# Minibinder mutations against an Enterococcus PTS EIIB protein

## Starting design

The starting design was an 83-residue minibinder against a PTS EIIB type-4 domain-containing protein from Enterococcus. All structures and outcomes here were computed, and none was measured.

Target sequence: MKIVLARIDDRLIHGQVVTRWIQYSRAKNVLIIDDEVPNNAFLKQVITLSIPPKINIFIKTISEAIEFIHSNKTNDSFMLLFKYPETVLKLINSGVEIPEINLGGVGAHESRKKFYRNISLSKQEIETLRTISERGSNIFIKSIPEDKDISFQTLIQDS

Starting binder: DDDDDAEEELLALLESVGDDRLVEFLEFVIRSAKELTDDEREFAKEQLWDFFAYDMGSEFGDDDDDLREELYDMLDEVIDENQ

Backbone model:
Amino acid sequence: MKIVLARIDDRLIHGQVVTRWIQYSRAKNVLIIDDEVPNNAFLKQVITLSIPPKINIFIKTISEAIEFIHSNKTNDSFMLLFKYPETVLKLINSGVEIPEINLGGVGAHESRKKFYRNISLSKQEIETLRTISERGSNIFIKSIPEDKDISFQTLIQDS
Amino acid sequence: DDDDDAEEELLALLESVGDDRLVEFLEFVIRSAKELTDDEREFAKEQLWDFFAYDMGSEFGDDDDDLREELYDMLDEVIDENQ
Repeated sequence: MKIVLARIDDRLIHGQVVTRWIQYSRAKNVLIIDDEVPNNAFLKQVITLSIPPKINIFIKTISEAIEFIHSNKTNDSFMLLFKYPETVLKLINSGVEIPEINLGGVGAHESRKKFYRNISLSKQEIETLRTISERGSNIFIKSIPEDKDISFQTLIQDS
Repeated sequence: DDDDDAEEELLALLESVGDDRLVEFLEFVIRSAKELTDDEREFAKEQLWDFFAYDMGSEFGDDDDDLREELYDMLDEVIDENQ
């Protein structure tokens, strides 16, 4: 499996923003990794309708995704999509290598505070992302492919 | 009567875009209306707007807040009508 993009987005698909990222990365496959979505028929169908029809969609729990990634010995291109930073950390802890992570749309929530522009994060989420970065992943903030990127590590060093 | 007007208006708006997936999206939400949680409803509204705005060539809705809220209100009315 060739991971061409890993993206955290609290809305998972975030409308056509994900379509732009699919086109930019030239991914043929999207793997959505979340413990709730696989058991929710409504969310699965909304996600399926939102992704271009020629893209193969896989919606898996964390444990299913770990098994799926480790068993896939092909060079097939995958975009990985996560709702939470904790999900990414669990994959990394299982031995999945994710060298670059796009921190995408993370909207305001009662437990979250404004972190940078339109991204809000809780204290726990910041610490999880810090741990991911310390483990060697490059976390960059970029809402759409055309945006100027900024490193998560740069932002936490300036605070 | 007024509820029927909201569904017809939203359907006509989505049909005007020319992407059949928008109509399929609305039909799926309507079929699911009785079982939607508040979180699922909000997810559907956000996805509908992002899908609609992209097809219309909008730049991620920053300058179309009024249209977004109108679309949300129409979808809320359609969902309420079908619960």

The binder's second helix (Phe25, Phe28, Val29, Ser32) and third helix (Glu40, Phe43, Ala44, Gln47) lay against a largely hydrophobic target helix bearing Phe42, Leu43, Val46 and Ile47. Binder Glu40 hydrogen-bonded to target Asn40, and binder Asp50 formed a salt bridge with target Arg11. Further along, binder Tyr54 and the loop residue Phe60 met target Gln16 and Val17, respectively.

## F43Q + F60I

F43Q + F60I produced weaker predicted binding. Binder Phe43 had rested on target Leu43, Val46 and Ile47, and Phe60 on Val17. The mutant could not be placed reliably, so its contacts are unknown. Polar glutamine plausibly suited that hydrophobic patch poorly. The starting design was kept.

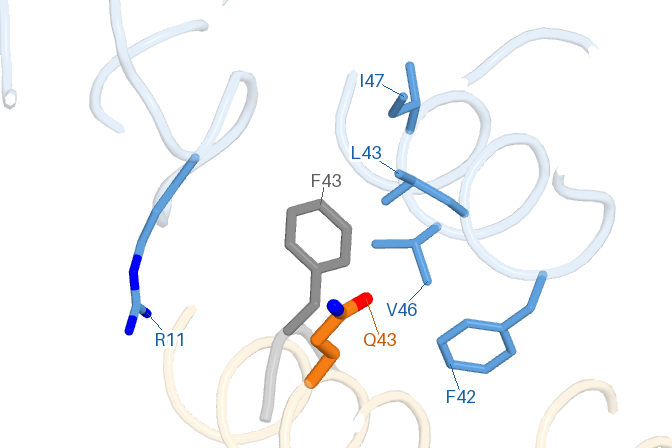
F43Q beside target Leu43, Val46 and Ile47, with the old side chain gray, the new one orange and target residues blue. Throughout, dashed lines are the polar contacts of just the one model drawn; only those that persist from model to model count as bonds in the text.

## R21K + F28K

Modelling R21K + F28K gave impaired binding. Binder Arg21 had only grazed the target from Leu49 to Pro53, whereas Phe28 had covered Phe42, Gln45 and Val46. No dependable pose emerged, perhaps because Lys28 brought a charge to a mostly nonpolar surface. Neither mutation was retained.

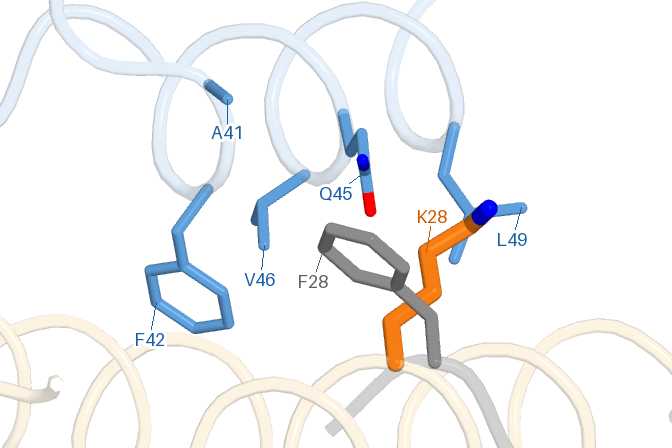
F28K beside target Phe42, Gln45 and Val46.

## S32Q + F43E

With S32Q + F43E in the sequence, expected affinity was lower. Binder Gln32 lost serine's contact with target Phe42. Glu43 reached Phe42 and formed a salt bridge with Arg11, but left Leu43, Val46 and Ile47. The binder's hydrogen bond to Asn40 also disappeared. The new charge pair apparently could not offset these losses, and the starting design stayed.

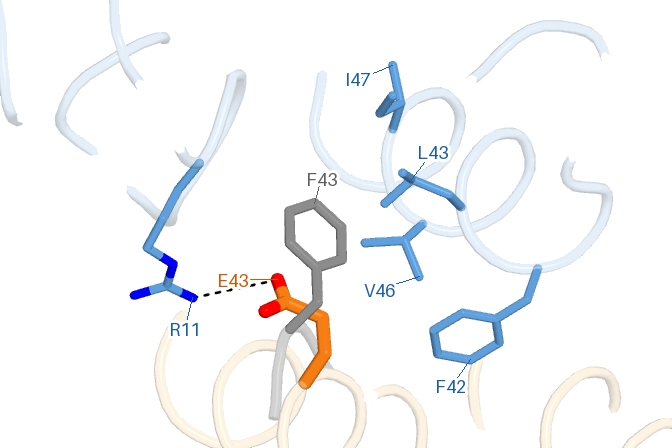
F43E among target Arg11, Phe42, Leu43, Val46 and Ile47.

## A44M + Y54M

The A44M + Y54M variant was predicted to bind more loosely than the starting design and was dropped. Binder Met44 added target Val46 to alanine's Phe42 contact, and Met54 still met Gln16. Elsewhere the binder gained Leu49 and Ser50, while its Val29 left Phe42 and its Phe43 left Ile47. This mixed exchange does not clearly explain the result.

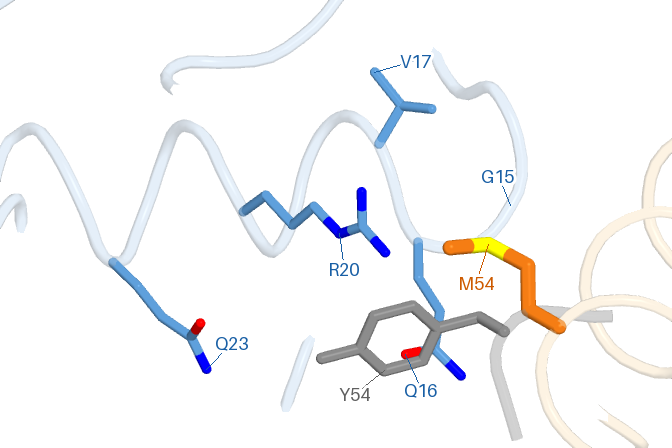
Y54M near target Gln16, Arg20 and Gln23.

## F25L + S32N

F25L + S32N produced tighter predicted binding and became the best design so far. Binder Phe25 had touched target Val46, and Leu25 touched both Val46 and Leu49. Asn32 kept serine's contact with Phe42. Branched leucine may have fitted the aliphatic surface better than a flat ring, although neither mutation was tested alone.

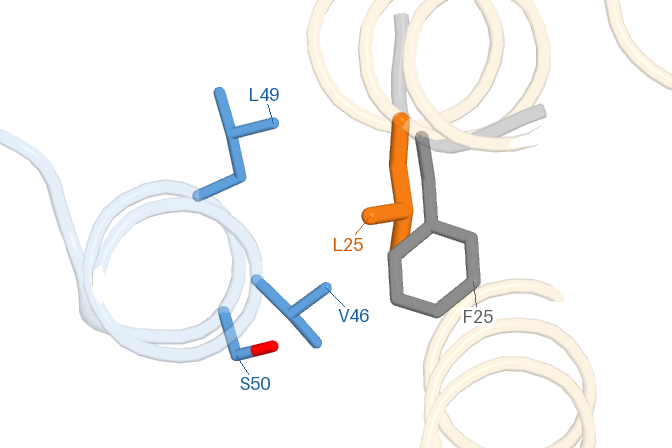
F25L beside target Val46, Leu49 and Ser50.

## E40S + F60W

Modelling indicated impaired binding for E40S + F60W, which was set aside. Binder Ser40 kept target Phe42 but lost glutamate's Asn40 hydrogen bond and Leu43 contact, presumably for lack of reach. Phe60, by then against Gln16 and Arg20, gave way to a tryptophan against Val17 and Ile144. Binder Gln47 lost a hydrogen bond to the Gly15 backbone, and gains elsewhere evidently did not compensate.

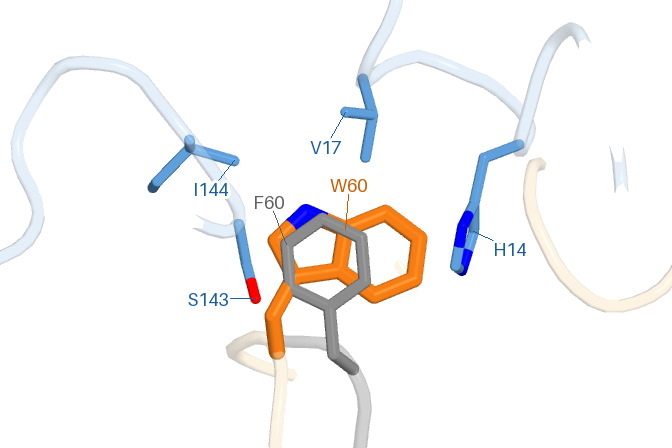
F60W near target His14, Val17 and Ile144, with the old binder overlaid on the new pose.

## Q47E + F51M

Once Q47E + F51M was introduced, computed affinity was higher. Binder Glu47 kept glutamine's Val46 contact and Gly15 backbone hydrogen bond, and added Ile13 and a salt bridge with target Arg11. Met51 only brushed Leu49 and Ser50, where phenylalanine had leaned on Ser50. The added charge pair, gained with little change in shape, was the likelier cause. Both mutations were carried forward.

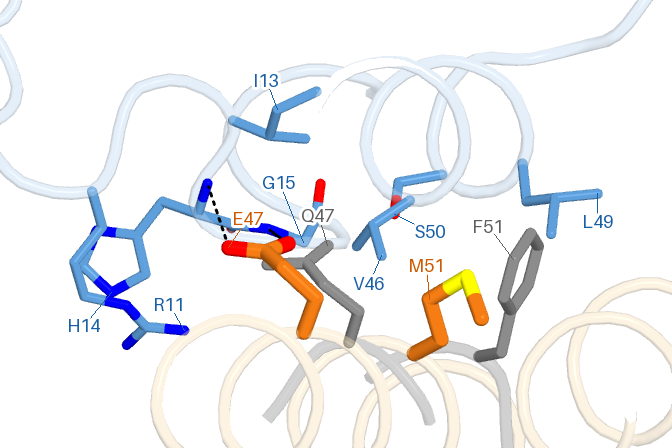
Q47E + F51M with target Arg11, Ile13, Gly15, Val46, Leu49 and Ser50.

## E40A + Y54N

The E40A + Y54N variant was predicted to be far looser than the best design so far and was discarded. Binder Ala40, short and without a polar side chain, kept target Phe42 but lost Asn40 and Leu43. Asn54 still met Gln16, though with less surface to offer than tyrosine. Binder Phe28 also left Val46, and Phe60 left Gln16. Either truncation could have contributed.

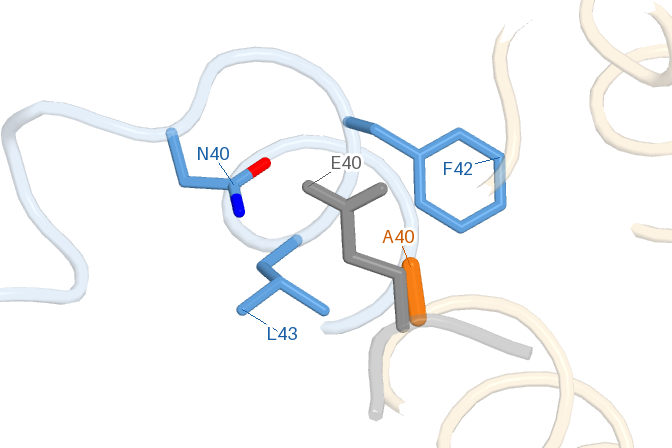
E40A beside target Asn40, Phe42 and Leu43.

## F43W + F60W

F43W + F60W produced much weaker predicted binding and was not kept. Binder Trp43 held target Leu43 and Ile47 but traded Val46 for Arg11 and Leu12. Trp60 retained Gln16 and swapped His14 and Val17 for Ile144. Binder Phe28 lost Val46 and Asp50 lost His14, suggesting that the larger rings disturbed the surrounding fit.

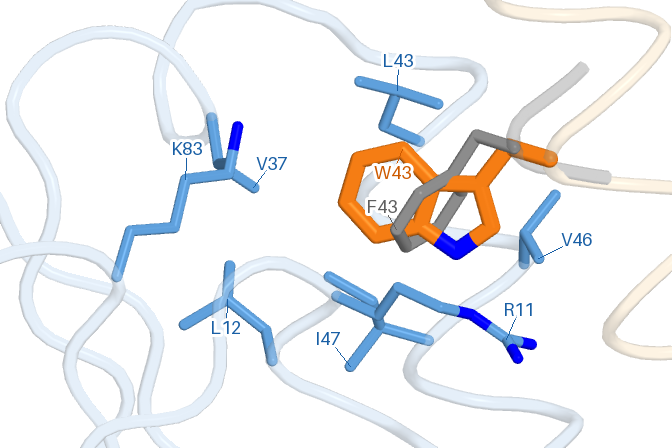
F43W among target Arg11, Leu12, Leu43, Val46 and Ile47.

## E47K + D50N

The modelled result for E47K + D50N was impaired binding. Both of these binder acids had formed salt bridges with target Arg11, and both bridges vanished. Lys47 still touched Ile13 and Val46, its backbone partner switching from Gly15 to Ile13, while Asn50 only skimmed His14 and Gly15. Negative charge seemed to suit this arginine, and both acids were retained.

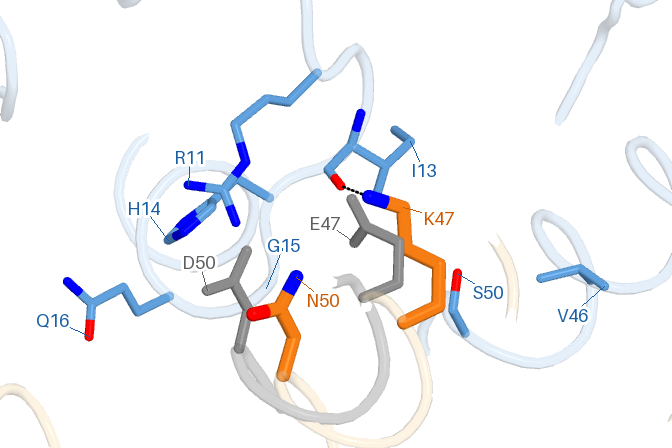
E47K + D50N near target Arg11, Ile13, His14, Gly15 and Val46.

## E40Q + F60W

With E40Q + F60W in place, expected affinity was far lower, and neither was adopted. Binder Gln40 preserved the target Asn40 hydrogen bond and Phe42 contact but lost Leu43. Trp60 made no consistent contact, and binder Val29 left Phe42. The hydrogen bond alone was thus not enough, though the contacts do not account for so large a drop.

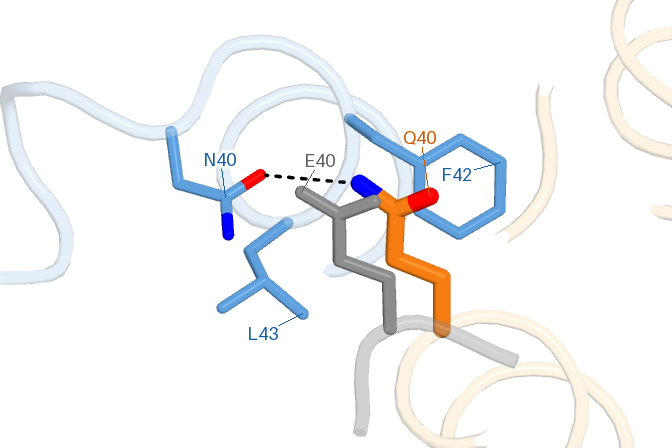
E40Q beside target Asn40, Phe42 and Leu43.

## E24Q + F43I

The E24Q + F43I variant was predicted to bind far more loosely and was dropped. Binder Gln24 touched target Leu49 as glutamate had. Ile43 kept Leu43 but lost Val46 and Ile47, and binder Phe28 also lost Val46. Isoleucine, though hydrophobic, was probably too short to span the patch.

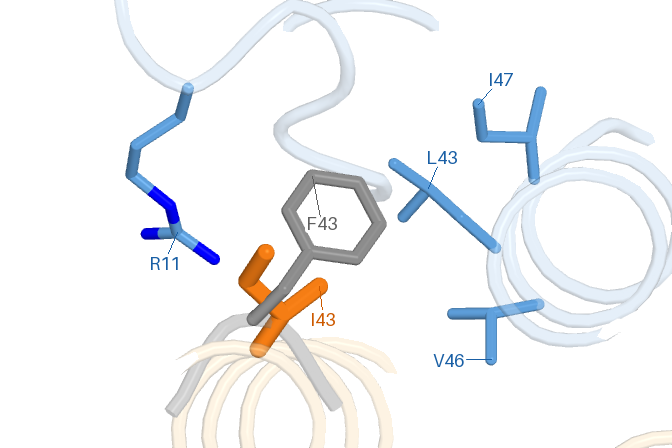
F43I beside target Leu43, Val46 and Ile47.

## V29T + F60I

V29T + F60I left predicted binding about the same. Binder Thr29 had only a glancing contact with target Phe42, where valine had rested, and Ile60 gave up His14, Gln16 and Val17 without finding a stable partner. Those contacts may have contributed little. The best design so far was unchanged.

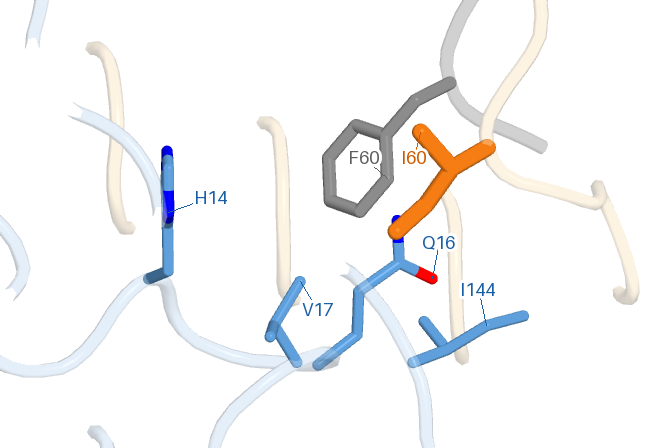
F60I near target His14, Gln16, Val17 and Ile144.

## E40S + D50Q

Modelling E40S + D50Q gave severely impaired binding, and the pair was discarded. Binder Ser40 again lost target Asn40 and Leu43. Neutral Gln50 kept Gly15 but lost His14 and the Arg11 salt bridge, and binder Glu46 also left Arg11. A new salt bridge from binder Glu59 to target Arg20 apparently could not replace these polar anchors.

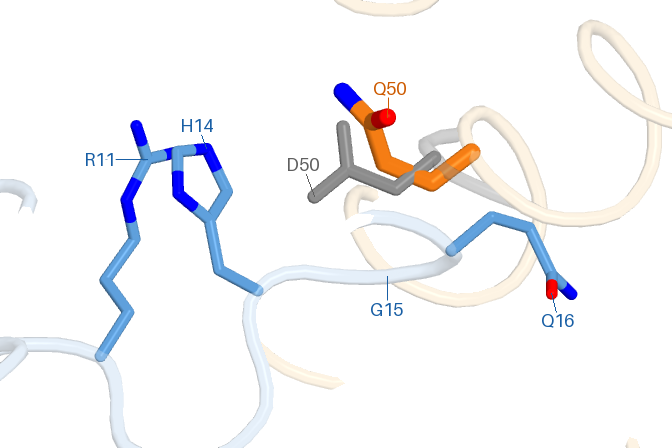
D50Q beside target Arg11, His14, Gly15 and Gln16.

## F28V + E46Q + F60P + E70Q

With F28V + E46Q + F60P + E70Q, computed affinity was higher, and all were kept. Binder Val28 retained target Phe42 and Gln45 but released Val46. Gln46 still hydrogen-bonded to Arg11, without glutamate's salt bridge. Pro60 met Arg20 and Ile144 instead of His14, Gln16 and Val17, and position 70 remained off the interface. Binder Glu40 lost Leu43. Proline may have stiffened the loop, but the contacts single out no cause.

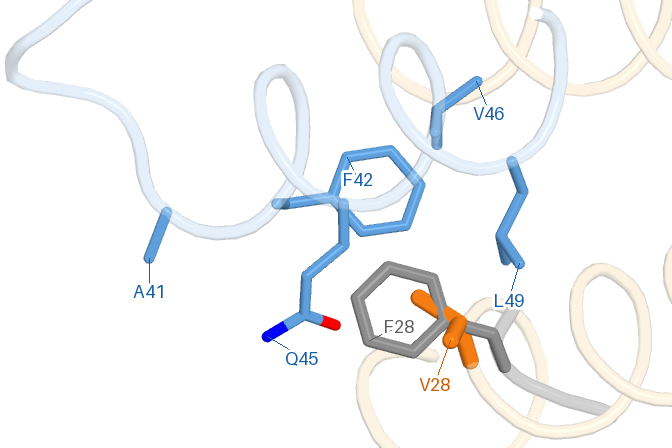
F28V beside target Phe42, Gln45 and Val46.

## Final design

The best design overall combined F25L + F28V + S32N + E46Q + Q47E + F51M + F60P + E70Q. It was predicted to bind far better than the start, with a confidently modelled interface.

Final binder: DDDDDAEEELLALLESVGDDRLVELLEVVIRNAKELTDDEREFAKQELWDMFAYDMGSEPGDDDDDLREQLYDMLDEVIDENQ

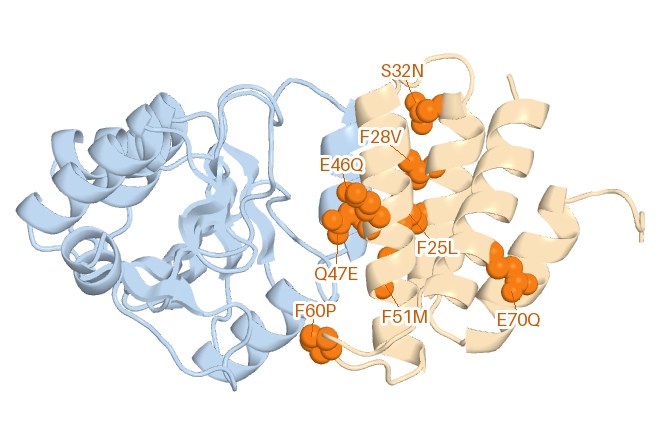
The final complex, with the target pale blue, the binder pale orange and side chains that differ from the start as orange spheres.

## What the target wants from a binder

The predictions favored hydrophobic cover of the target helix from Phe42 to Leu49, flanked by polar anchors. Mutations always came in groups, so preferences at single positions are inferences.

Binder Phe43 spanned target Leu43, Val46 and Ile47, and every design with a polar, smaller or larger replacement fared worse. Beside it, the predictions favored leucine at 25 and accepted valine at 28, whereas the design with lysine at 28 did poorly.

Target Arg11 was best served by binder Glu47 and Asp50, with neutral Gln46 tolerated alongside. Binder Glu40 anchored target Asn40, and Tyr54 finally lay against Gln16 and Thr19 and hydrogen-bonded to Gln23. No design replacing either residue improved. Position 60 was more permissive, accepting proline and, in one pairing, isoleucine, but tryptophan appeared only in poorer designs.

The predictions argued against removing the acids at 40, 47 and 50, adding bulk at 60, or trading the central phenylalanine's hydrophobic contacts for a salt bridge.